The target is 7-methyl-GTP pyrophosphatase from Gammaproteobacteria.

Target sequence: MSENLILASTSAYRVKLLAQLGIPFEQAAPDYTEITVANESPEQRSRRLAEGKAGSINLSVQSDDIILGSDQVAHMADGTLLHKPGGFDAAREQLLRCSGQWVSFTTGICLRSHSDTMVVDSETFRIRFRPLTETIIESYLRRDQPYDCAGSLKAEGLGITLIGETDGRDINTLYGLPLMLLSDYLINLNILL

Starting minibinder: MIDRLEVRLPDREIVINRVPGYSRRPDYWIAVVRLLDPDGSIADTEMVWRQPTLEEALARALA

Structure prediction before any mutation:
Amino acid sequence: MSENLILASTSAYRVKLLAQLGIPFEQAAPDYTEITVANESPEQRSRRLAEGKAGSINLSVQSDDIILGSDQVAHMADGTLLHKPGGFDAAREQLLRCSGQWVSFTTGICLRSHSDTMVVDSETFRIRFRPLTETIIESYLRRDQPYDCAGSLKAEGLGITLIGETDGRDINTLYGLPLMLLSDYLINLNILL
Amino acid sequence: MIDRLEVRLPDREIVINRVPGYSRRPDYWIAVVRLLDPDGSIADTEMVWRQPTLEEALARALA
């Protein structure tokens, strides 16, 4: 292998997801400042932040390494962003809004070399929440404590019990990384398989 | 149906592959461009695009 992959993320979930591809990679913490951009769609936001994370990692001009940045945006069908709730009360209110509704998870990726950005792309996975009572919501939150998760849901675990329907090609996009899309790029770059 | 296109020009090598969408989704195409030094060796620049059609992928690769 002539290139090494660097994951520009502190997310343990993204490390676990990327490890499924069975290729070696290193982890590096991104160093960037998020800014708010007016009239930005969830797709544009996920791509911009993925690029910002990848761009924060310095590479020498002699390096053959490729940096992977990623970011996920949860949003309602009307584009309303679902930020990380931070606590029980905000998460309860967020899940009440999501009850019975379609919610989209748009995950951006960026692949970057020392010389330039190679890829900026995104993929969306949608879930439909079951009708949720306050009792169900509070029981879930006390058990799973998803306060650092956009949409107040850890879908890869107990959060599946809140989901009634899905729409998307790759559930890993929901979990935090669009592995099928990423694999299409990595195969074509001769990094995977 | 074309699954793969390879083009070599004096300044670049282009490889475009079809990614099938199977029965539920449309296909898309991934173009990889590797720029060449004047002596024909691969420079360290690679560019990659995803496009909905072969024609669009080729147009990006030639630009």
């Amino acid at each position: 292998m002539s290139e090494n992959l660097i994951l520009a993320s502190t997310s343990a979930y993204r490390v676990k997801l990327l490890a499924q591809l069975g290729i070696p990679f290193e982890q590096a913490a991104p160093d960037y400042t998020e800014i708010t951009v007016a009239n930005e769609s969830p797709e544009q936001r996920s791509r911009r932040l993925a690029e910002g994370k990848a761009g924060s990692i310095n590479l020498s001009v002699q390096s053959d390494d490729i940096i992977l940045g990623s970011d996920q945006v949860a949003h309602m069908a009307d584009g309303t962003l679902l930020h990380k709730p931070g606590g029980f009360d905000a998460a309860r209110e967020q899940l009440l809004r999501c009850s019975g509704q379609w919610v989209s998870f748009t995950t951006g990726i960026c692949l970057r070399s020392h010389s330039d950005t190679m890829v900026v792309d995104s993929e969306t996975f949608r879930i439909r929440f079951r009708p949720l009572t306050e009792t169900i919501i509070e029981s879930y939150l006390r058990r799973d404590q998803p306060y650092d998760c956009a949409g107040s849901l850890k879908a890869e675990g107990l959060g599946i019990t809140l989901i009634g329907e899905t729409d998307g090609r790759d559930i890993n996009t929901l979990y935090g990384l669009p592995l099928m899309l990423l694999s299409d790029y990595l195969i074509n770059l001769n990094i995977l398989l | 149906m074309i699954d793969r296109l390879e083009v070599r020009l004096p300044d670049r090598e282009i490889v475009i592959n079809r990614v099938p969408g199977y029965s539920r989704r449309p296909d898309y195409w991934i173009a990889v461009v590797r720029l060449l030094d004047p002596d024909g060796s691969i420079a360290d620049t690679e560019m990659v695009w995803r496009q909905p059609t072969l024609e669009e992928a080729l147009a990006r690769a030639l630009a």

All structures here are computed, and each shift in binding reflects how a prediction model scores the interface, with nothing measured.

What happens when the binder takes the changes E46N and V48H, given that E46 lies near the target's like-charged E3 and V48 rests against target V119, Y185 and L189? Computed binding stays about level, so the starting design remains the template, the best design so far. The binder shifts, N46 grazes target S115 and H48 finds no stable partner. Relief of repulsion may offset the lost packing.

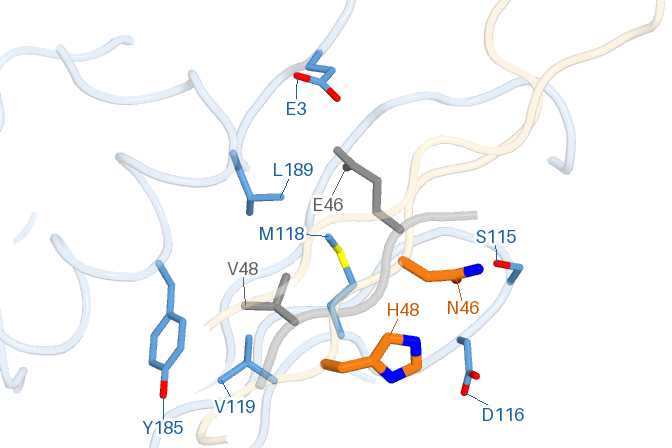
V48H and E46N near target E3, V119, Y185 and L189, with old side chains gray, new ones orange and target residues blue. Only one of the repeated predictions is pictured each time, with dashes for its possible hydrogen bonds; some don't hold up in repeat predictions, and the text doesn't count them.

How does a mutant with N17F and R34Q fare, when N17 hydrogen-bonds to target N188 and R34 only brushes N188, L189 and N190? It is far inferior by the score, and the model cannot place it reliably. Phenylalanine cannot make the side-chain hydrogen bond, a plausible cause, though R34Q may contribute.

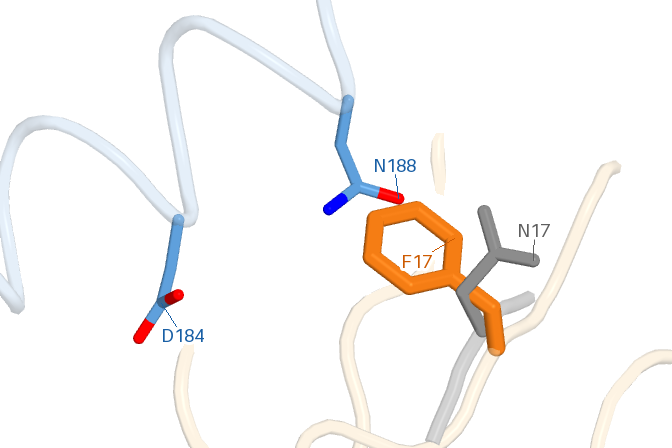
N17F overlaid on the template's pose, near target D184 and N188.

What does E46R do, reversing the binder's charge beside target E3? Computed binding goes up, and this mutant becomes the template. R46 has no lasting contact, but the binder shifts, bringing its M47 against target M118 and its Y22 against target R169, which binder R25 and Y28 release. Removing repulsion may help, although E46N also removed that charge and, paired with V48H, gained nothing.

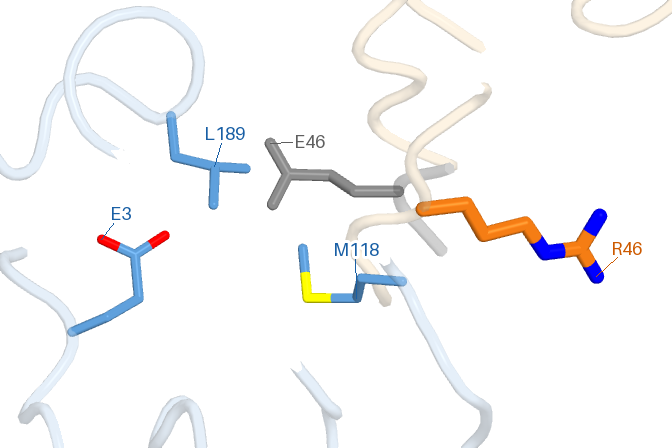
E46R with target E3, M118 and L189.

What follows from V19S, Y22M, V32I and M47N together? On the target, V19 touches D184, Y22 engages E123 and R169, V32 meets N188 and L189, and M47 lies against M118, V119, Y185 and L189. The set is predicted to weaken binding greatly, leaving no dependable pose. Polar asparagine seems ill suited to that hydrophobic patch, but the blame cannot be assigned.

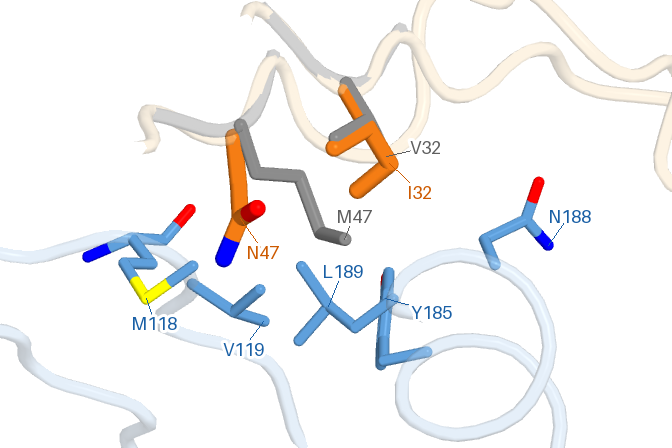
M47N and V32I overlaid on the template's pose, near target M118, V119, Y185, N188 and L189.

What about Y22W, I30R, D44Y and W49L? Y22 contacts target E123 and R169, I30 sits on the target helix at D184, Y185 and N188, D44 hydrogen-bonds to target S115, and W49 covers target M118, V119, V120 and Y185. Computed binding goes down sharply, and no trustworthy complex emerges. Forcing a long, charged arginine into the place of I30 is one possible cause.

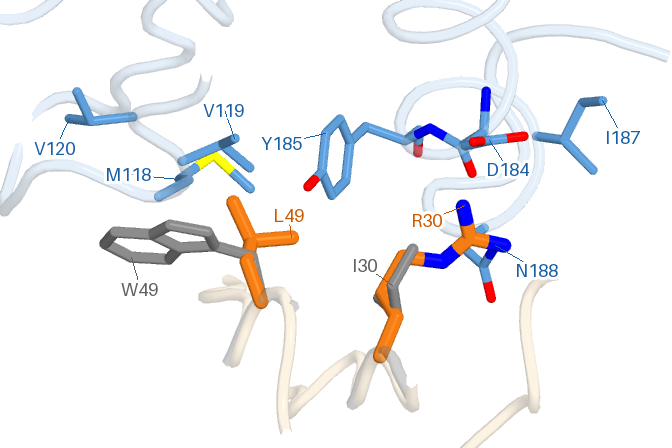
W49L and I30R overlaid on the template's pose, near target M118, V120, D184 and Y185.

How does M47L affect the binder's hold on target M118, V119, Y185 and L189? The mutant is inferior by the score. L47 no longer reaches Y185, while binder V32 and R50 lose packing against target L189 and D121, respectively. The shorter, branched leucine may fit less well in this arrangement.

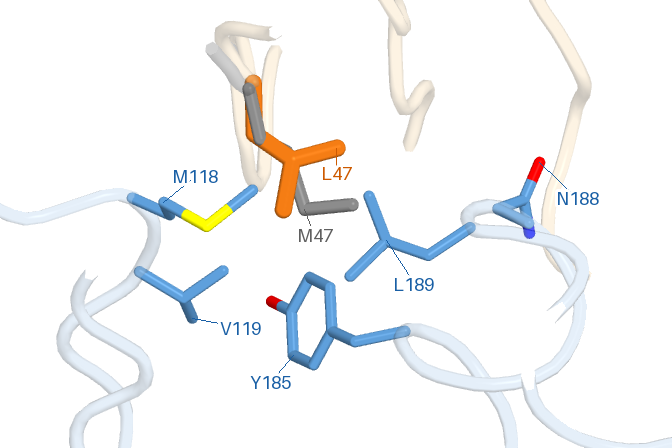
M47L with target M118, V119, Y185 and L189.

And if M47L is paired with W49A, replacing a tryptophan that lies across target M118, V119, V120 and Y185 and hydrogen-bonds to the V120 backbone? The pair is predicted to strengthen binding and joins the template. A49 makes only glancing contact, but L47 now reaches Y185 and forms a backbone-to-backbone hydrogen bond with M118. Binder R25 and Y28 also regain target R169. Since M47L alone loses ground, W49A makes the difference, perhaps by letting the binder's strand settle against the target's.

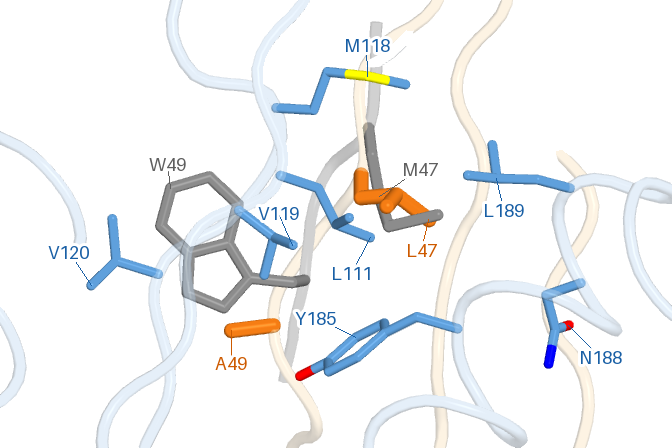
M47L and W49A with target M118, V119, V120, Y185 and L189.

What comes of S23Q and D37N, at binder loop positions with no persistent target contact? Computed binding goes down. Q23 skims target G168 and R169, and N37 stays clear. Binder Y22 takes over R169 from R25 and Y28, so the longer glutamine may disturb that loop.

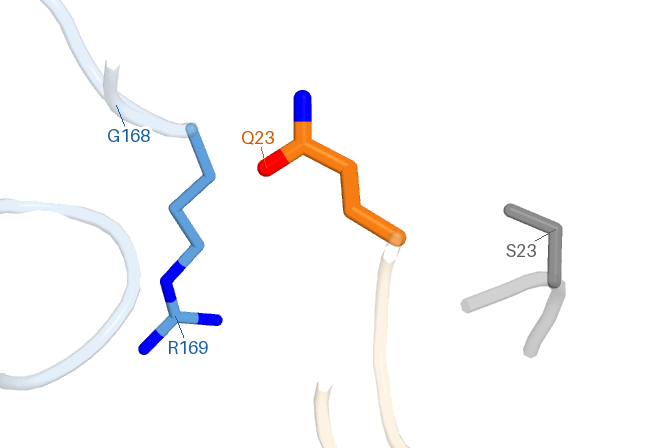
S23Q near target G168 and R169, with the old binder overlaid on the new pose.

How does V19F fare, replacing a valine that leans on target D184? By the score it is inferior to the template. F19 spreads over target D184, I187 and N188, but binder L47 loses its backbone bond to target M118, and binder R25 and Y28 stop packing against target R169. The ring probably buys local contact at the expense of the overall fit.

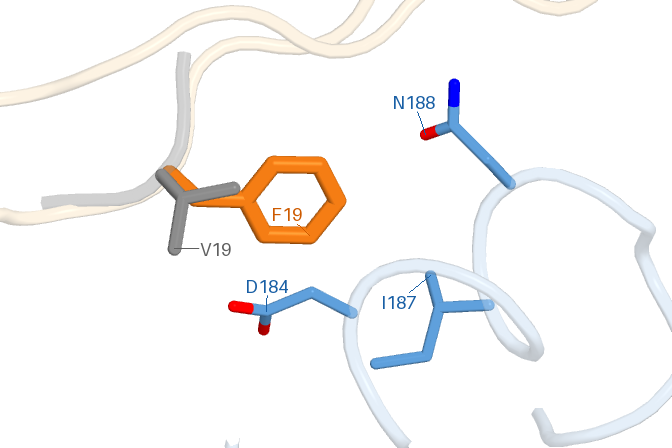
V19F with target D184, I187 and N188.

What is the effect of L47D with R50H? L47 occupies the target's hydrophobic patch, while R50 forms a salt bridge with target D121, hydrogen-bonds to the S122 backbone and touches L181. Computed binding goes down steeply, with no credible pose. Burying aspartate is likely costly, and the shorter, mostly neutral histidine is a poor substitute in a salt bridge. Either could be responsible.

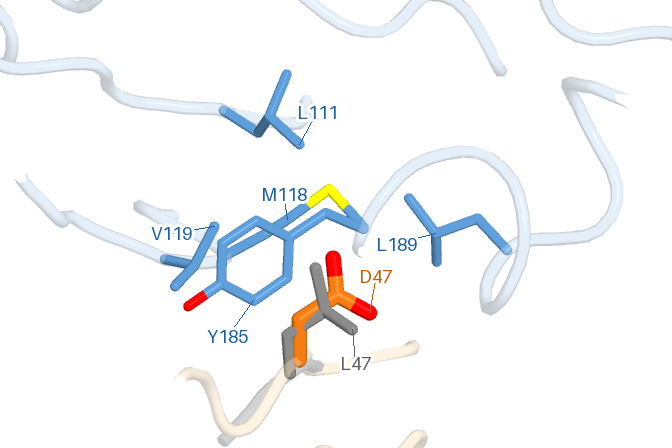
L47D overlaid on the template's pose, near target M118, V119, Y185 and L189.

What do I30V, V32I, V48S and A49P do together? I30 lies against target D184, Y185 and N188, V32 meets N188, and V48 and A49 only skirt the area around Y185. This mutant is far inferior by the score. V30 loses D184, I32 adds target L189, and S48 and P49 remain marginal. Binder L47 also loses its backbone bond to target M118, possibly because proline distorts the end of the binder's strand.

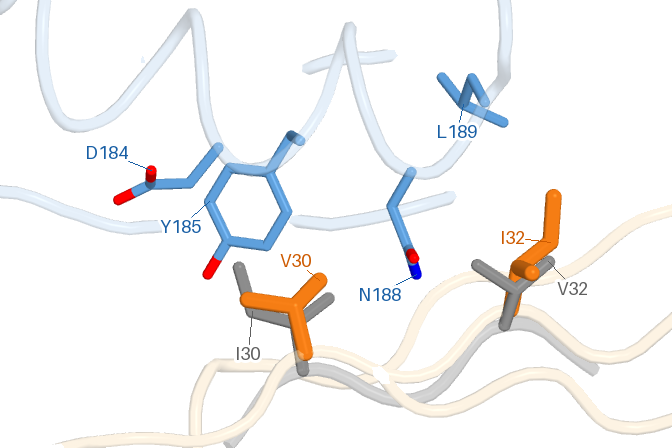
I30V and V32I with target D184, Y185, N188 and L189.

How do D37N, D44K, T45I and L47M play out? D37 has no regular partner, D44 hydrogen-bonds to target S115, T45 touches target M118, and L47 fills the hydrophobic patch. The mutant is superior by the score and becomes the template. K44 forms a salt bridge with target D116, I45 rests on M118, M47 retains the leucine's contacts, and N37 stays unengaged. Binder V32 also regains target L189. Complementary charge and a more hydrophobic partner for M118 are likely contributors, though no change is isolated.

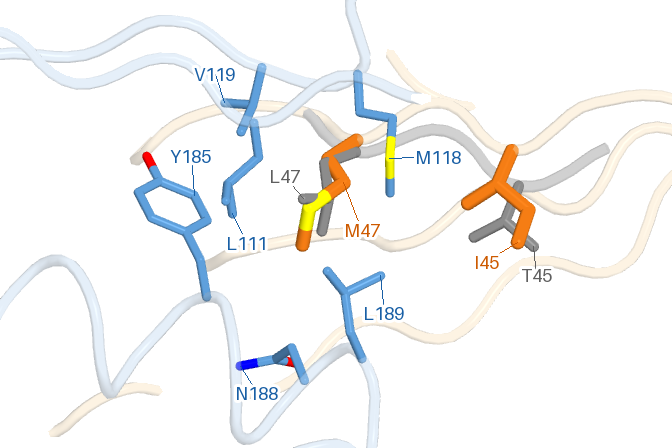
L47M and T45I with target M118, V119, Y185 and L189.

What does I30F do where isoleucine sits against target D184, Y185 and N188? It is predicted to weaken binding severely, and the binder's placement becomes uncertain. The ring is probably too bulky for the space between the binder's sheet and the target helix.

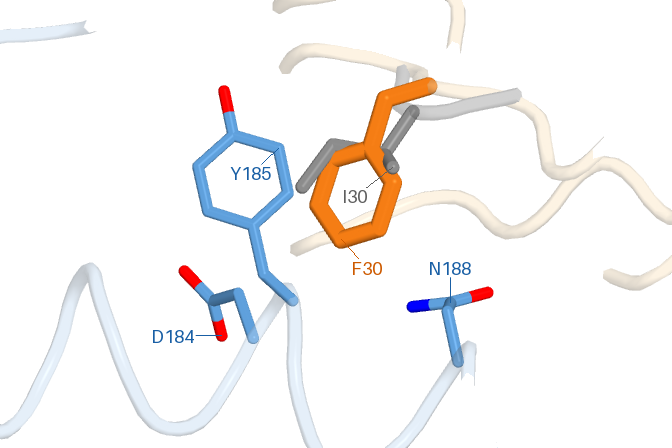
I30F overlaid on the template's pose, near target D184, Y185 and N188.

What about M47F, where methionine contacts target M118, V119, Y185 and L189? Computed binding goes down a long way. F47 keeps those contacts and adds target N188, but binder I30 loses N188, V32 loses L189, and R50 loses its backbone hydrogen bond to Y185. The rigid ring may push these residues off the target helix.

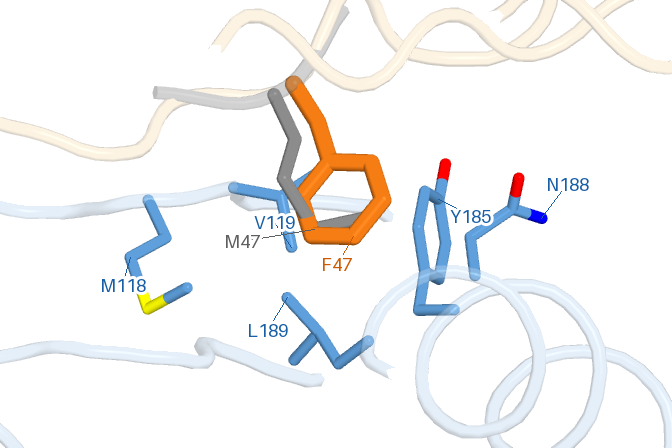
M47F with target M118, V119, Y185, N188 and L189.

What results from Y28E, R46A, M47F and R50N? Y28 hydrogen-bonds to target R169 and D184, R46 grazes target M118, M47 fills the patch, and R50 pairs with target D121. The score rates this mutant far inferior. The binder shifts, leaving E28, A46 and F47 without stable contacts. N50 bonds to target Y185 instead, and the salt bridge from binder K44 to target D116 breaks. M47F is already harmful alone, and target D184 may also repel E28.

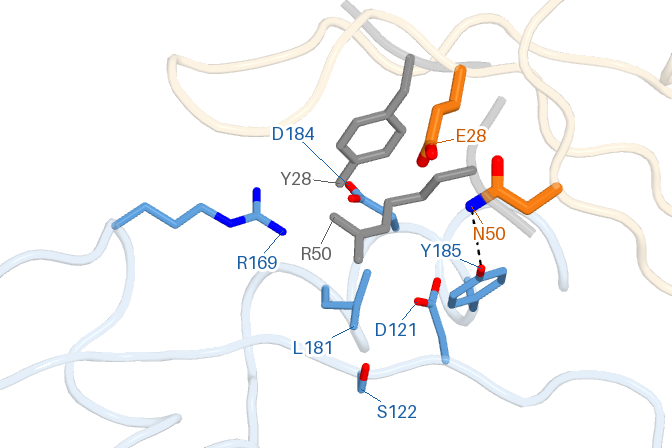
R50N and Y28E with target D121, S122, R169, D184 and Y185.

How does the binder respond to Y28W, I45F, M47L and R50K? Y28 bonds to target R169 and D184, I45 and M47 share target M118, and R50 links target D121 and S122. The combination is predicted to weaken binding drastically and yields no reliable pose. Tryptophan lacks tyrosine's hydroxyl, lysine offers fewer hydrogen bonds than arginine, and F45 adds bulk, so several causes are possible.

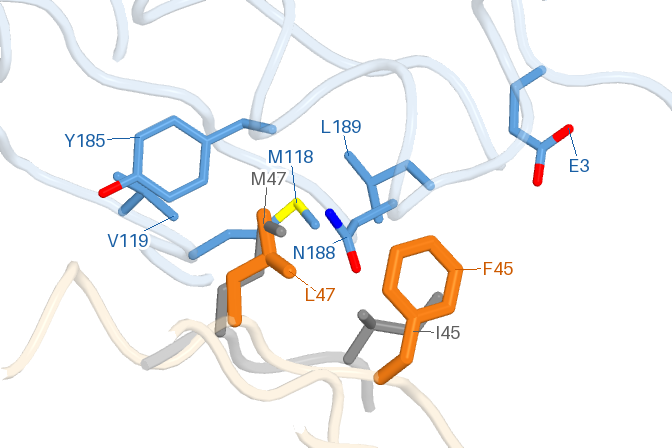
M47L and I45F overlaid on the template's pose, near target M118, V119, Y185 and L189.

The best design overall carries D37N, D44K, T45I, E46R and W49A, with M47 restored. It is far superior to the start by the score, and its interface is predicted with confidence.

Final sequence: MIDRLEVRLPDREIVINRVPGYSRRPDYWIAVVRLLNPDGSIAKIRMVARQPTLEEALARALA

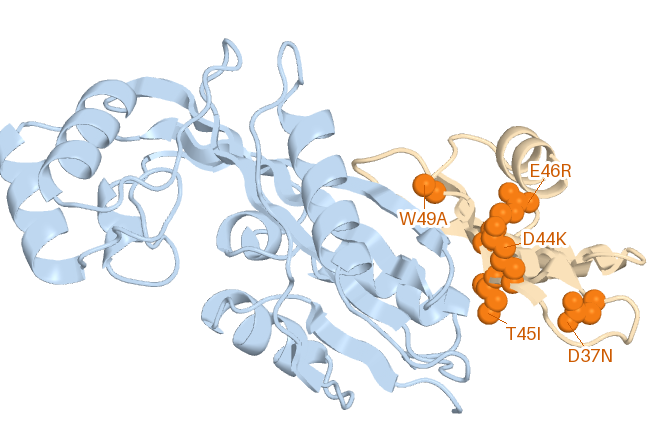
The final complex, with the target pale blue, the binder pale orange and side chains that differ from the start as orange spheres.

The predictions favor a binder whose strand pairs with the target backbone at M118 while its sheet covers the helix around Y185. Binder position 47 suits methionine, or leucine alongside a small A49, against target M118, V119, Y185 and L189. Compact hydrophobic side chains at binder V19, I30 and V32 line the helix, and I45 covers M118.

Around this core, the favored design matches the target's polar groups: binder K44 with D116, R50 with D121, Y28 with R169 and D184, and N17 with N188. It also has no acid at binder position 46, near target E3. Support for K44, R50, Y28 and N17 is less direct, since each is changed only in combination.

The clearest thing to avoid is phenylalanine at binder positions 19, 30 or 47, each of which lowers computed binding on its own. Polar or charged side chains at 30 or 47 and proline at 49 are also suspect, though they appear only alongside other changes.